Picture the surface we had to cover. A greasy patch of strand and loop residues sits beside exposed acids, with a pair of lysines close by. A binder must bury its oily side chains against the first while placing opposite charges against the second, and a side chain that suits one spot may be wasted a few ångströms away. The target was a cupin domain-containing protein from the Bacteroidota/Chlorobiota group; cupins are named for their barrel-shaped fold.

Target sequence: MNTTISETKTPNLKVSKKGNTFKILEVTAETDALMPPHLSTNEAVVIVQEGDAVLEINGTTNHLTQNDVFVVPAATAHTLSIKSKFKAVVIMELDSQIEFVN

Our first baseline was a 94-residue helical minibinder.

Starting binder: LTEAERRAIQQRRLAKAQVVYELLKRLKRETHDPAHAAYAKRLIGRHEELTAEVRRNGGDVDRDLRDLLMVGNFHMNTLIPAIEGKLARERAAQ

Everything I describe was computed: the structures are models, and each verdict comes from predicted interface scores, not from a measured affinity.

In the starting model, the binder's third helix did most of the work. Its Phe74 sat among the target's Pro11, Leu13, Met35 and Phe100. Arg63 and Arg66 paired with the target's Asp95, while Asp64 and Asp67 faced its Lys18 and Lys23. On the second helix, Arg42 paired with the target's Glu7.

### Candidate 1: p.Pro81His

Binder Pro81, on the third helix, had no steady contact with the target. The binder with p.Pro81His was predicted to bind less avidly than the baseline, which therefore stayed as it was. The model did not settle on a reliable placement for this complex, so no contact can be offered as the reason.

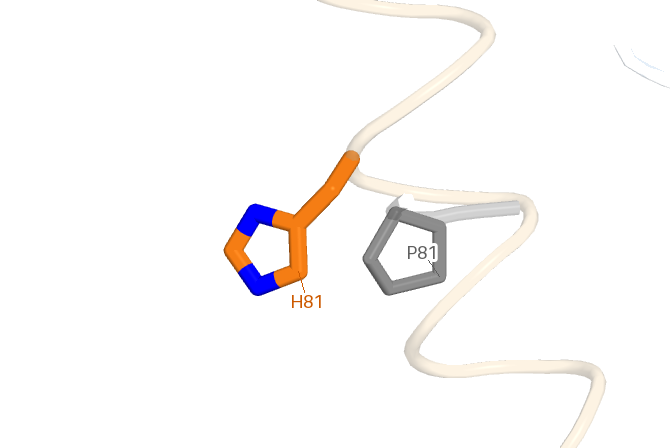
Close-up of p.Pro81His, with the old side chain in gray and the new one in orange; target residues would be blue, but none lies close enough to be drawn. The close-ups each come from a single predicted structure, whose polar contacts are dashed; a bond that most other predictions lack is treated as absent in the text.

### Candidate 2: p.Asn77Trp

Binder Asn77, also on the third helix, lay against the target's Phe100. Compared with the baseline, p.Asn77Trp was predicted to enhance affinity for the target by a wide margin, and it was carried forward. Trp77 still rested on Phe100, presumably offering it a much larger aromatic surface. On the first helix, Arg12 now paired with the target's Glu99 and Arg13 hydrogen-bonded to the backbone of Ile98. Binder Leu1 reached Thr41, while Leu79 let go of Thr10.

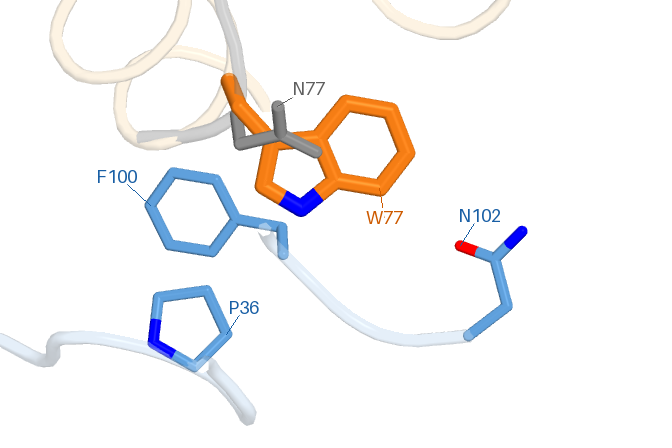
Close-up of p.Asn77Trp, with the target's Pro36, Phe100 and Asn102.

### Candidate 3: p.Arg13Ile

In the new baseline, the side chain of binder Arg13 hydrogen-bonded to the target's Gln97 and to the backbone of Ile98. With p.Arg13Ile the interface was plausibly far less stable, and the mutation was dropped. Ile13 found no steady partner, and the whole binder shifted. Contacts from Leu1, Ile9 and Lys16 disappeared, though Met70 gained Leu25. The likely reason is that isoleucine's side chain cannot hydrogen-bond.

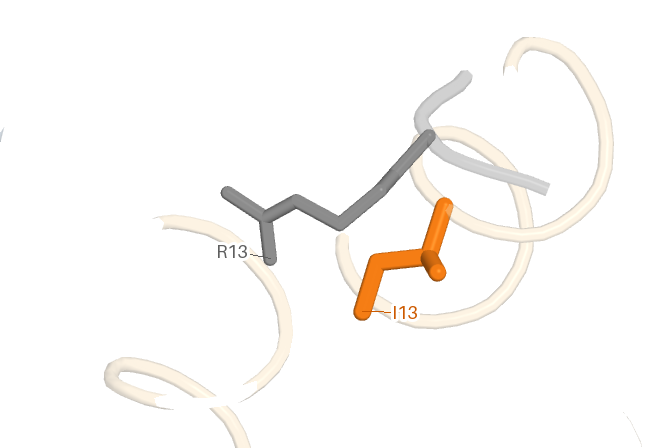
Close-up of p.Arg13Ile, with the old binder laid onto the new pose; no target residue lies close enough to be drawn.

### Candidate 4: p.Arg12Lys

Binder Arg12 held a salt bridge to the target's Glu99. The mutation p.Arg12Lys probably impairs binding badly, according to the prediction, so Arg12 was kept. Lys12 made no steady contact, and nearby Leu1, Ile9 and Arg13 each lost one. The positive charge was still there, so charge alone was apparently not enough; arginine's larger head group may matter.

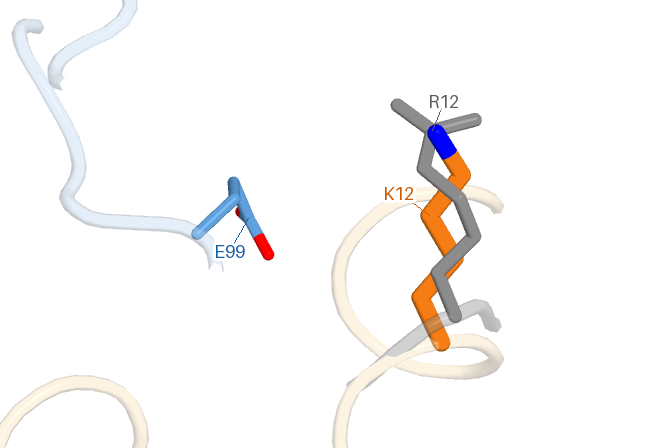
Close-up of p.Arg12Lys, with the target's Glu99.

### Candidate 5: p.Ile9Ser

Binder Ile9, on the first helix, packed against the target's Glu99. The binder with p.Ile9Ser was expected to bind less avidly than the baseline, and the mutation was not kept. Ser9 did hydrogen-bond to Glu99, but Arg13 and Lys16 lost their hydrogen bonds to the target's backbone. Serine is smaller and less greasy, so the new bond probably did not repay the lost packing.

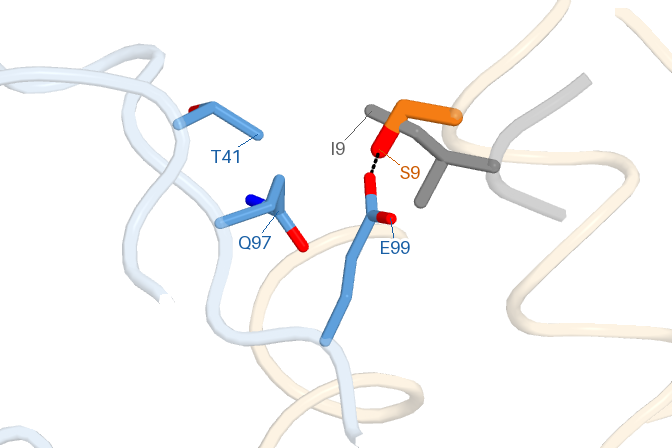
Close-up of p.Ile9Ser, with the target's Thr41, Gln97 and Glu99.

### Candidate 6: p.Ala82Pro

Binder Ala82, on the third helix, touched the target's Glu7. Compared with the baseline, p.Ala82Pro was predicted to reduce affinity for the target severely, and the alanine stayed. Pro82 made no steady contact, and Lys86 lost its salt bridge to Glu7. Proline fits poorly within a helix because it lacks a backbone hydrogen to donate, which may be why the damage spread.

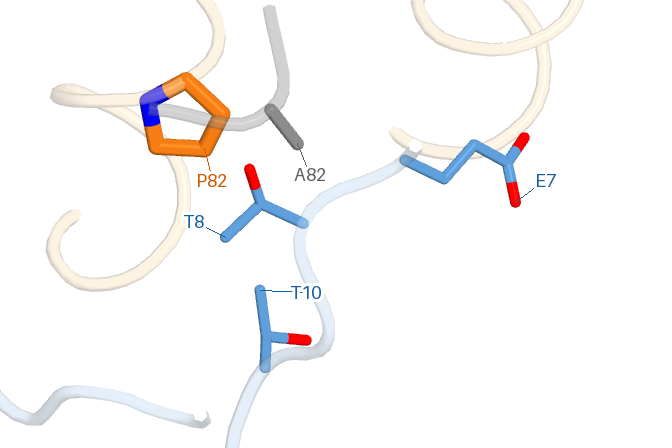
Close-up of p.Ala82Pro, with the target's Glu7, Thr8 and Thr10.

### Candidate 7: p.Phe74Tyr

Binder Phe74 was still buried among the target's Pro11, Leu13, Met35 and Phe100. With p.Phe74Tyr the interface was plausibly less stable than before, so the baseline did not change. Tyr74 kept all four neighbours, added Thr10 and hydrogen-bonded to the backbone of Pro11. Elsewhere, Lys16 lost its contacts with Phe100 and Val71 lost Leu13. One plausible cost was placing a polar hydroxyl in greasy surroundings.

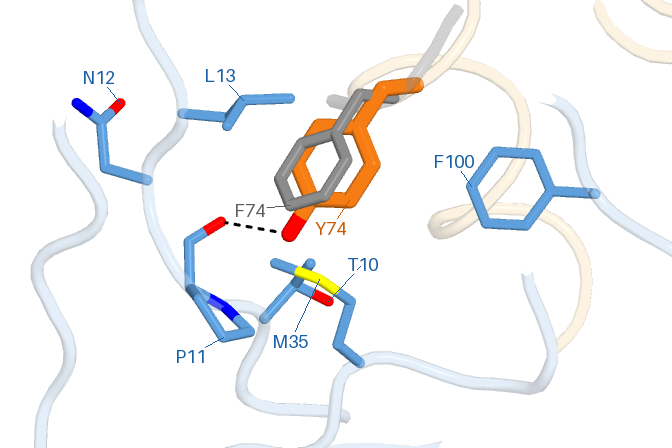
Close-up of p.Phe74Tyr, with the target's Thr10, Pro11, Asn12, Leu13, Met35 and Phe100.

### Candidate 8: p.Trp77His

This one returned to binder Trp77, which lay on the target's Phe100. The mutation p.Trp77His probably impairs binding greatly, by the same kind of prediction, and tryptophan was retained. His77 still touched Phe100, but the binder shifted and the first helix lost contacts, including the salt bridge from Arg12 to Glu99. Histidine's ring is smaller and more polar, so it likely covered the phenylalanine less well.

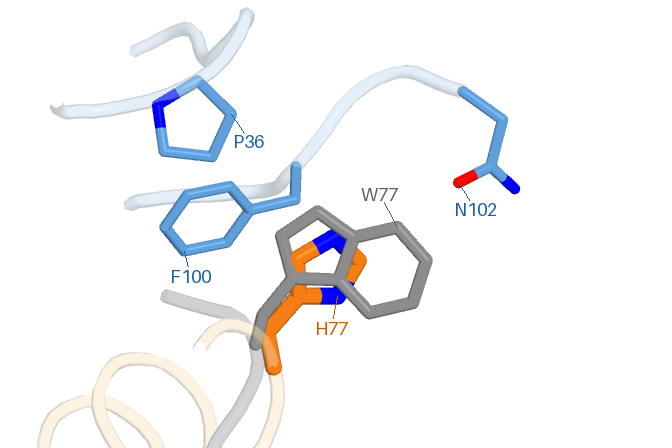
Close-up of p.Trp77His, with the target's Pro36, Phe100 and Asn102.

### Candidate 9: p.Lys16Glu

Binder Lys16, on the first helix, packed on the target's Phe100 and hydrogen-bonded to its backbone. The binder with p.Lys16Glu was expected to bind far less avidly than the baseline, and lysine stayed. Glu16 only grazed Glu99 and Phe100, and the pose moved. Arg13 gained a salt bridge to Glu99, but Leu1 and Ile9 lost contacts. Repulsion between two negative charges, Glu16 and the target's Glu99, is a reasonable suspect.

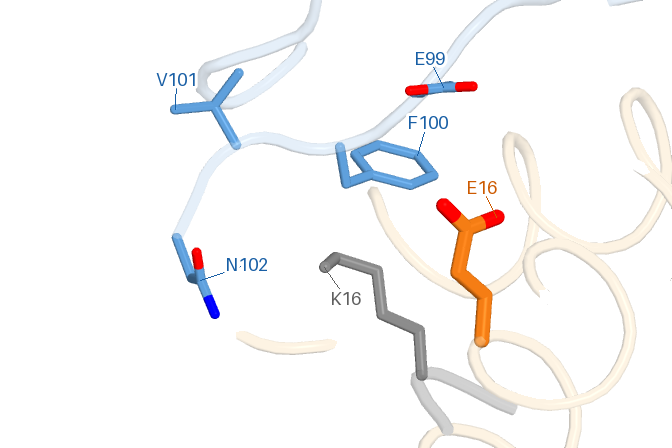
Close-up of p.Lys16Glu, with the target's Glu99, Phe100, Val101 and Asn102.

### Candidate 10: p.Arg12Glu

Binder Arg12, partner of the target's Glu99, was tested again, this time with its charge reversed. Compared with the baseline, p.Arg12Glu was predicted to reduce affinity for the target sharply, and it was set aside. The complex could not be placed reliably, so its contacts are unknown. Still, acid facing acid would be expected to repel.

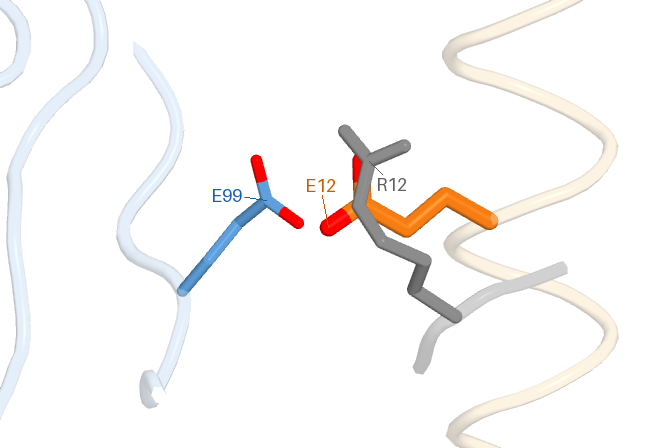
Close-up of p.Arg12Glu, with the variant laid onto the earlier design's pose and the target's Glu99 drawn.

### Candidate 11: p.Arg46Tyr

Binder Arg46, on the second helix, did little more than brush the target's Asn2. With p.Arg46Tyr the interface was plausibly more stable, and the mutation joined p.Asn77Trp in the baseline. Tyr46 packed on Thr3 and Ile5, perhaps because its aromatic ring suited that partly greasy stretch better than a charged chain.

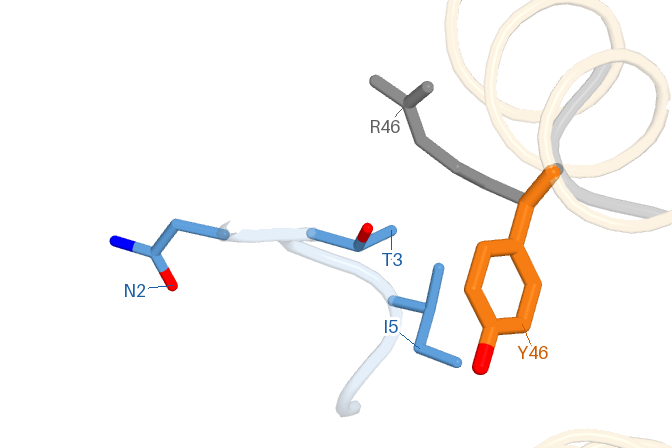
Close-up of p.Arg46Tyr, with the target's Asn2, Thr3 and Ile5.

### Candidate 12: p.Leu1Ala

Binder Leu1, in the loop before the first helix, packed on the target's Thr41 and Asp95, and its backbone hydrogen-bonded to Asp95. The mutation p.Leu1Ala probably impairs binding substantially, the prediction said, so leucine remained. Ala1 kept no steady contact, consistent with a side chain too small to fill the same space.

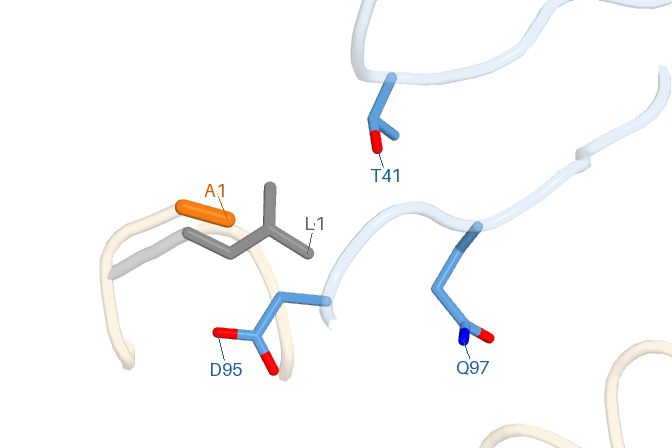
Close-up of p.Leu1Ala, with the target's Thr41, Asp95 and Gln97.

### Candidate 13: p.Pro81His, on a new background

We had seen this mutation before, but now the baseline carried Trp77 and Tyr46. Binder Pro81 still had no steady contact. The binder with p.Pro81His was predicted to bind more avidly than the baseline, and this time it was carried forward. His81 packed on the target's Pro36, and the pose shifted. Arg13 gained a salt bridge to Glu99 and Ala35 met Glu7, while Leu1 lost Thr41 and Arg6 lost Asp95. The background probably mattered, but nothing isolates which earlier mutation made the difference.

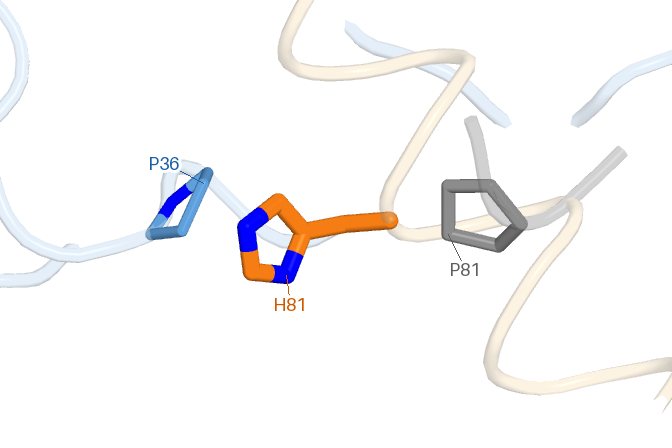
Close-up of p.Pro81His on the later background, with the target's Pro36.

### Candidate 14: p.Trp77Asn

This restored the original residue at binder position 77, where tryptophan lay on the target's Phe100. Compared with the baseline, p.Trp77Asn was predicted to reduce affinity for the target heavily, so tryptophan stayed. Asn77 still touched Phe100, and Arg6 and Arg13 even gained polar contacts. The small, polar side chain probably could not replace the lost aromatic surface.

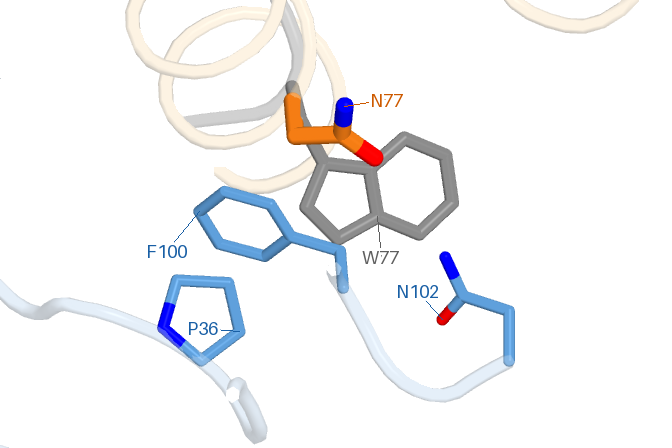
Close-up of p.Trp77Asn, with the target's Pro36, Phe100 and Asn102.

### Candidate 15: p.Tyr39Arg

Binder Tyr39, on the second helix, packed on the target's Thr4, Ile5 and Thr8. With p.Tyr39Arg the interface was plausibly about as stable as before, and the baseline kept its tyrosine. Arg39 gave up that packing but hydrogen-bonded to Thr10, and Lys16 gained a salt bridge to Glu99. These gains may have offset the loss.

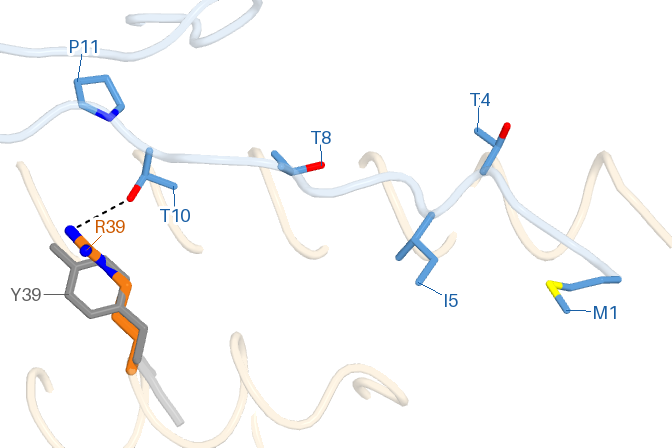
Close-up of p.Tyr39Arg, with the target's Met1, Thr4, Ile5, Thr8, Thr10 and Pro11.

### Candidate 16: p.Arg42Glu

Binder Arg42, on the second helix, now hydrogen-bonded to the target's Thr4. The mutation p.Arg42Glu probably makes almost no difference to binding, as predicted, and it was not adopted. Glu42 kept a hydrogen bond to Thr4 and also packed on Met1. Either polar side chain could evidently serve the threonine in these models.

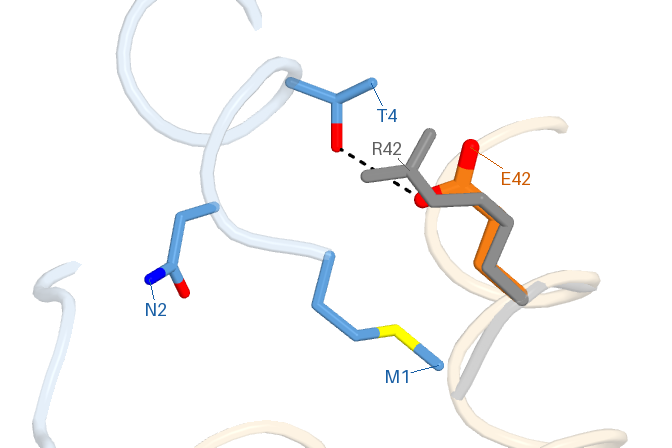
Close-up of p.Arg42Glu, with the target's Met1, Asn2 and Thr4.

### Candidate 17: p.Leu23Arg

Binder Leu23, on the first helix, had no steady contact with the target. The binder with p.Leu23Arg was expected to bind about as avidly as the baseline, which was left unchanged. Arg23 merely skimmed Asn102, so there was little new interaction to shift the prediction.

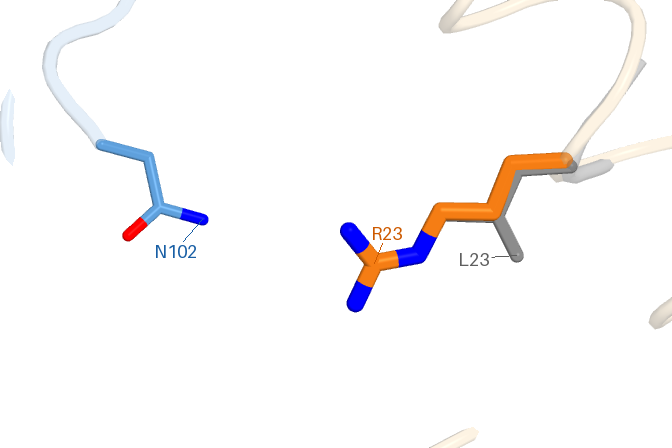
Close-up of p.Leu23Arg, with the target's Asn102.

### Where the design ended

The best design carried three mutations, p.Asn77Trp, p.Arg46Tyr and p.Pro81His, and was predicted to bind far better than the starting binder. In its final model, Tyr46 packed on the target's Met1.

Final binder: LTEAERRAIQQRRLAKAQVVYELLKRLKRETHDPAHAAYAKRLIGYHEELTAEVRRNGGDVDRDLRDLLMVGNFHMWTLIHAIEGKLARERAAQ

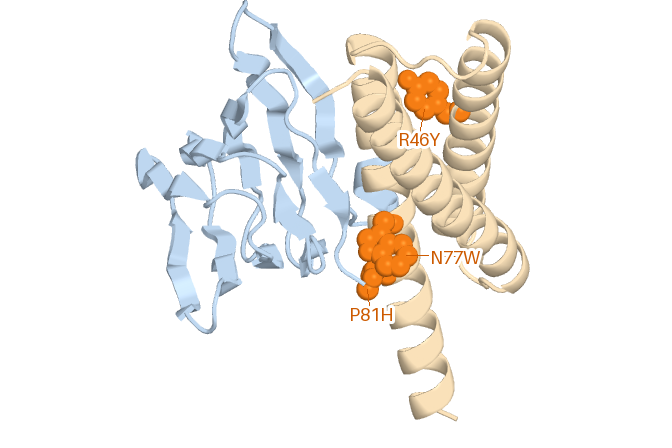
The whole final complex, with the target in pale blue, the binder in pale orange, and the side chains that differ from the start as orange spheres.

### What this target wants from a binder

The predictions favor a broad aromatic side chain at binder position 77, over the target's Phe100: tryptophan outranked both asparagine and histidine, though all three touched that residue. They favor a purely greasy ring at position 74, where even tyrosine's extra hydrogen bond did not help.

Near the target's Glu99, they favor arginine at position 12, since both lysine and glutamate fared much worse. Arginine at 13 and lysine at 16 also looked valuable, as did greasy side chains at 1 and 9. All of these were tested before p.Pro81His shifted the pose, so their weight in the final design is less certain.

Tyrosine at 46 was favored over arginine at the target's N-terminal end. Histidine at 81 helped only on the later background, so it should be judged together with its surroundings. Positions 39, 42 and 23 tolerated the swaps tried, which leaves them open for other uses.

The arginines at 63 and 66, facing the target's Asp95, and the aspartates at 64 and 67, facing its lysines, lasted from start to finish. None was mutated, so their importance is inferred from their contacts alone. What the predictions advise against is acid near Glu99, proline at helix position 82, and trading greasy contact for a single new hydrogen bond at positions 9 or 74.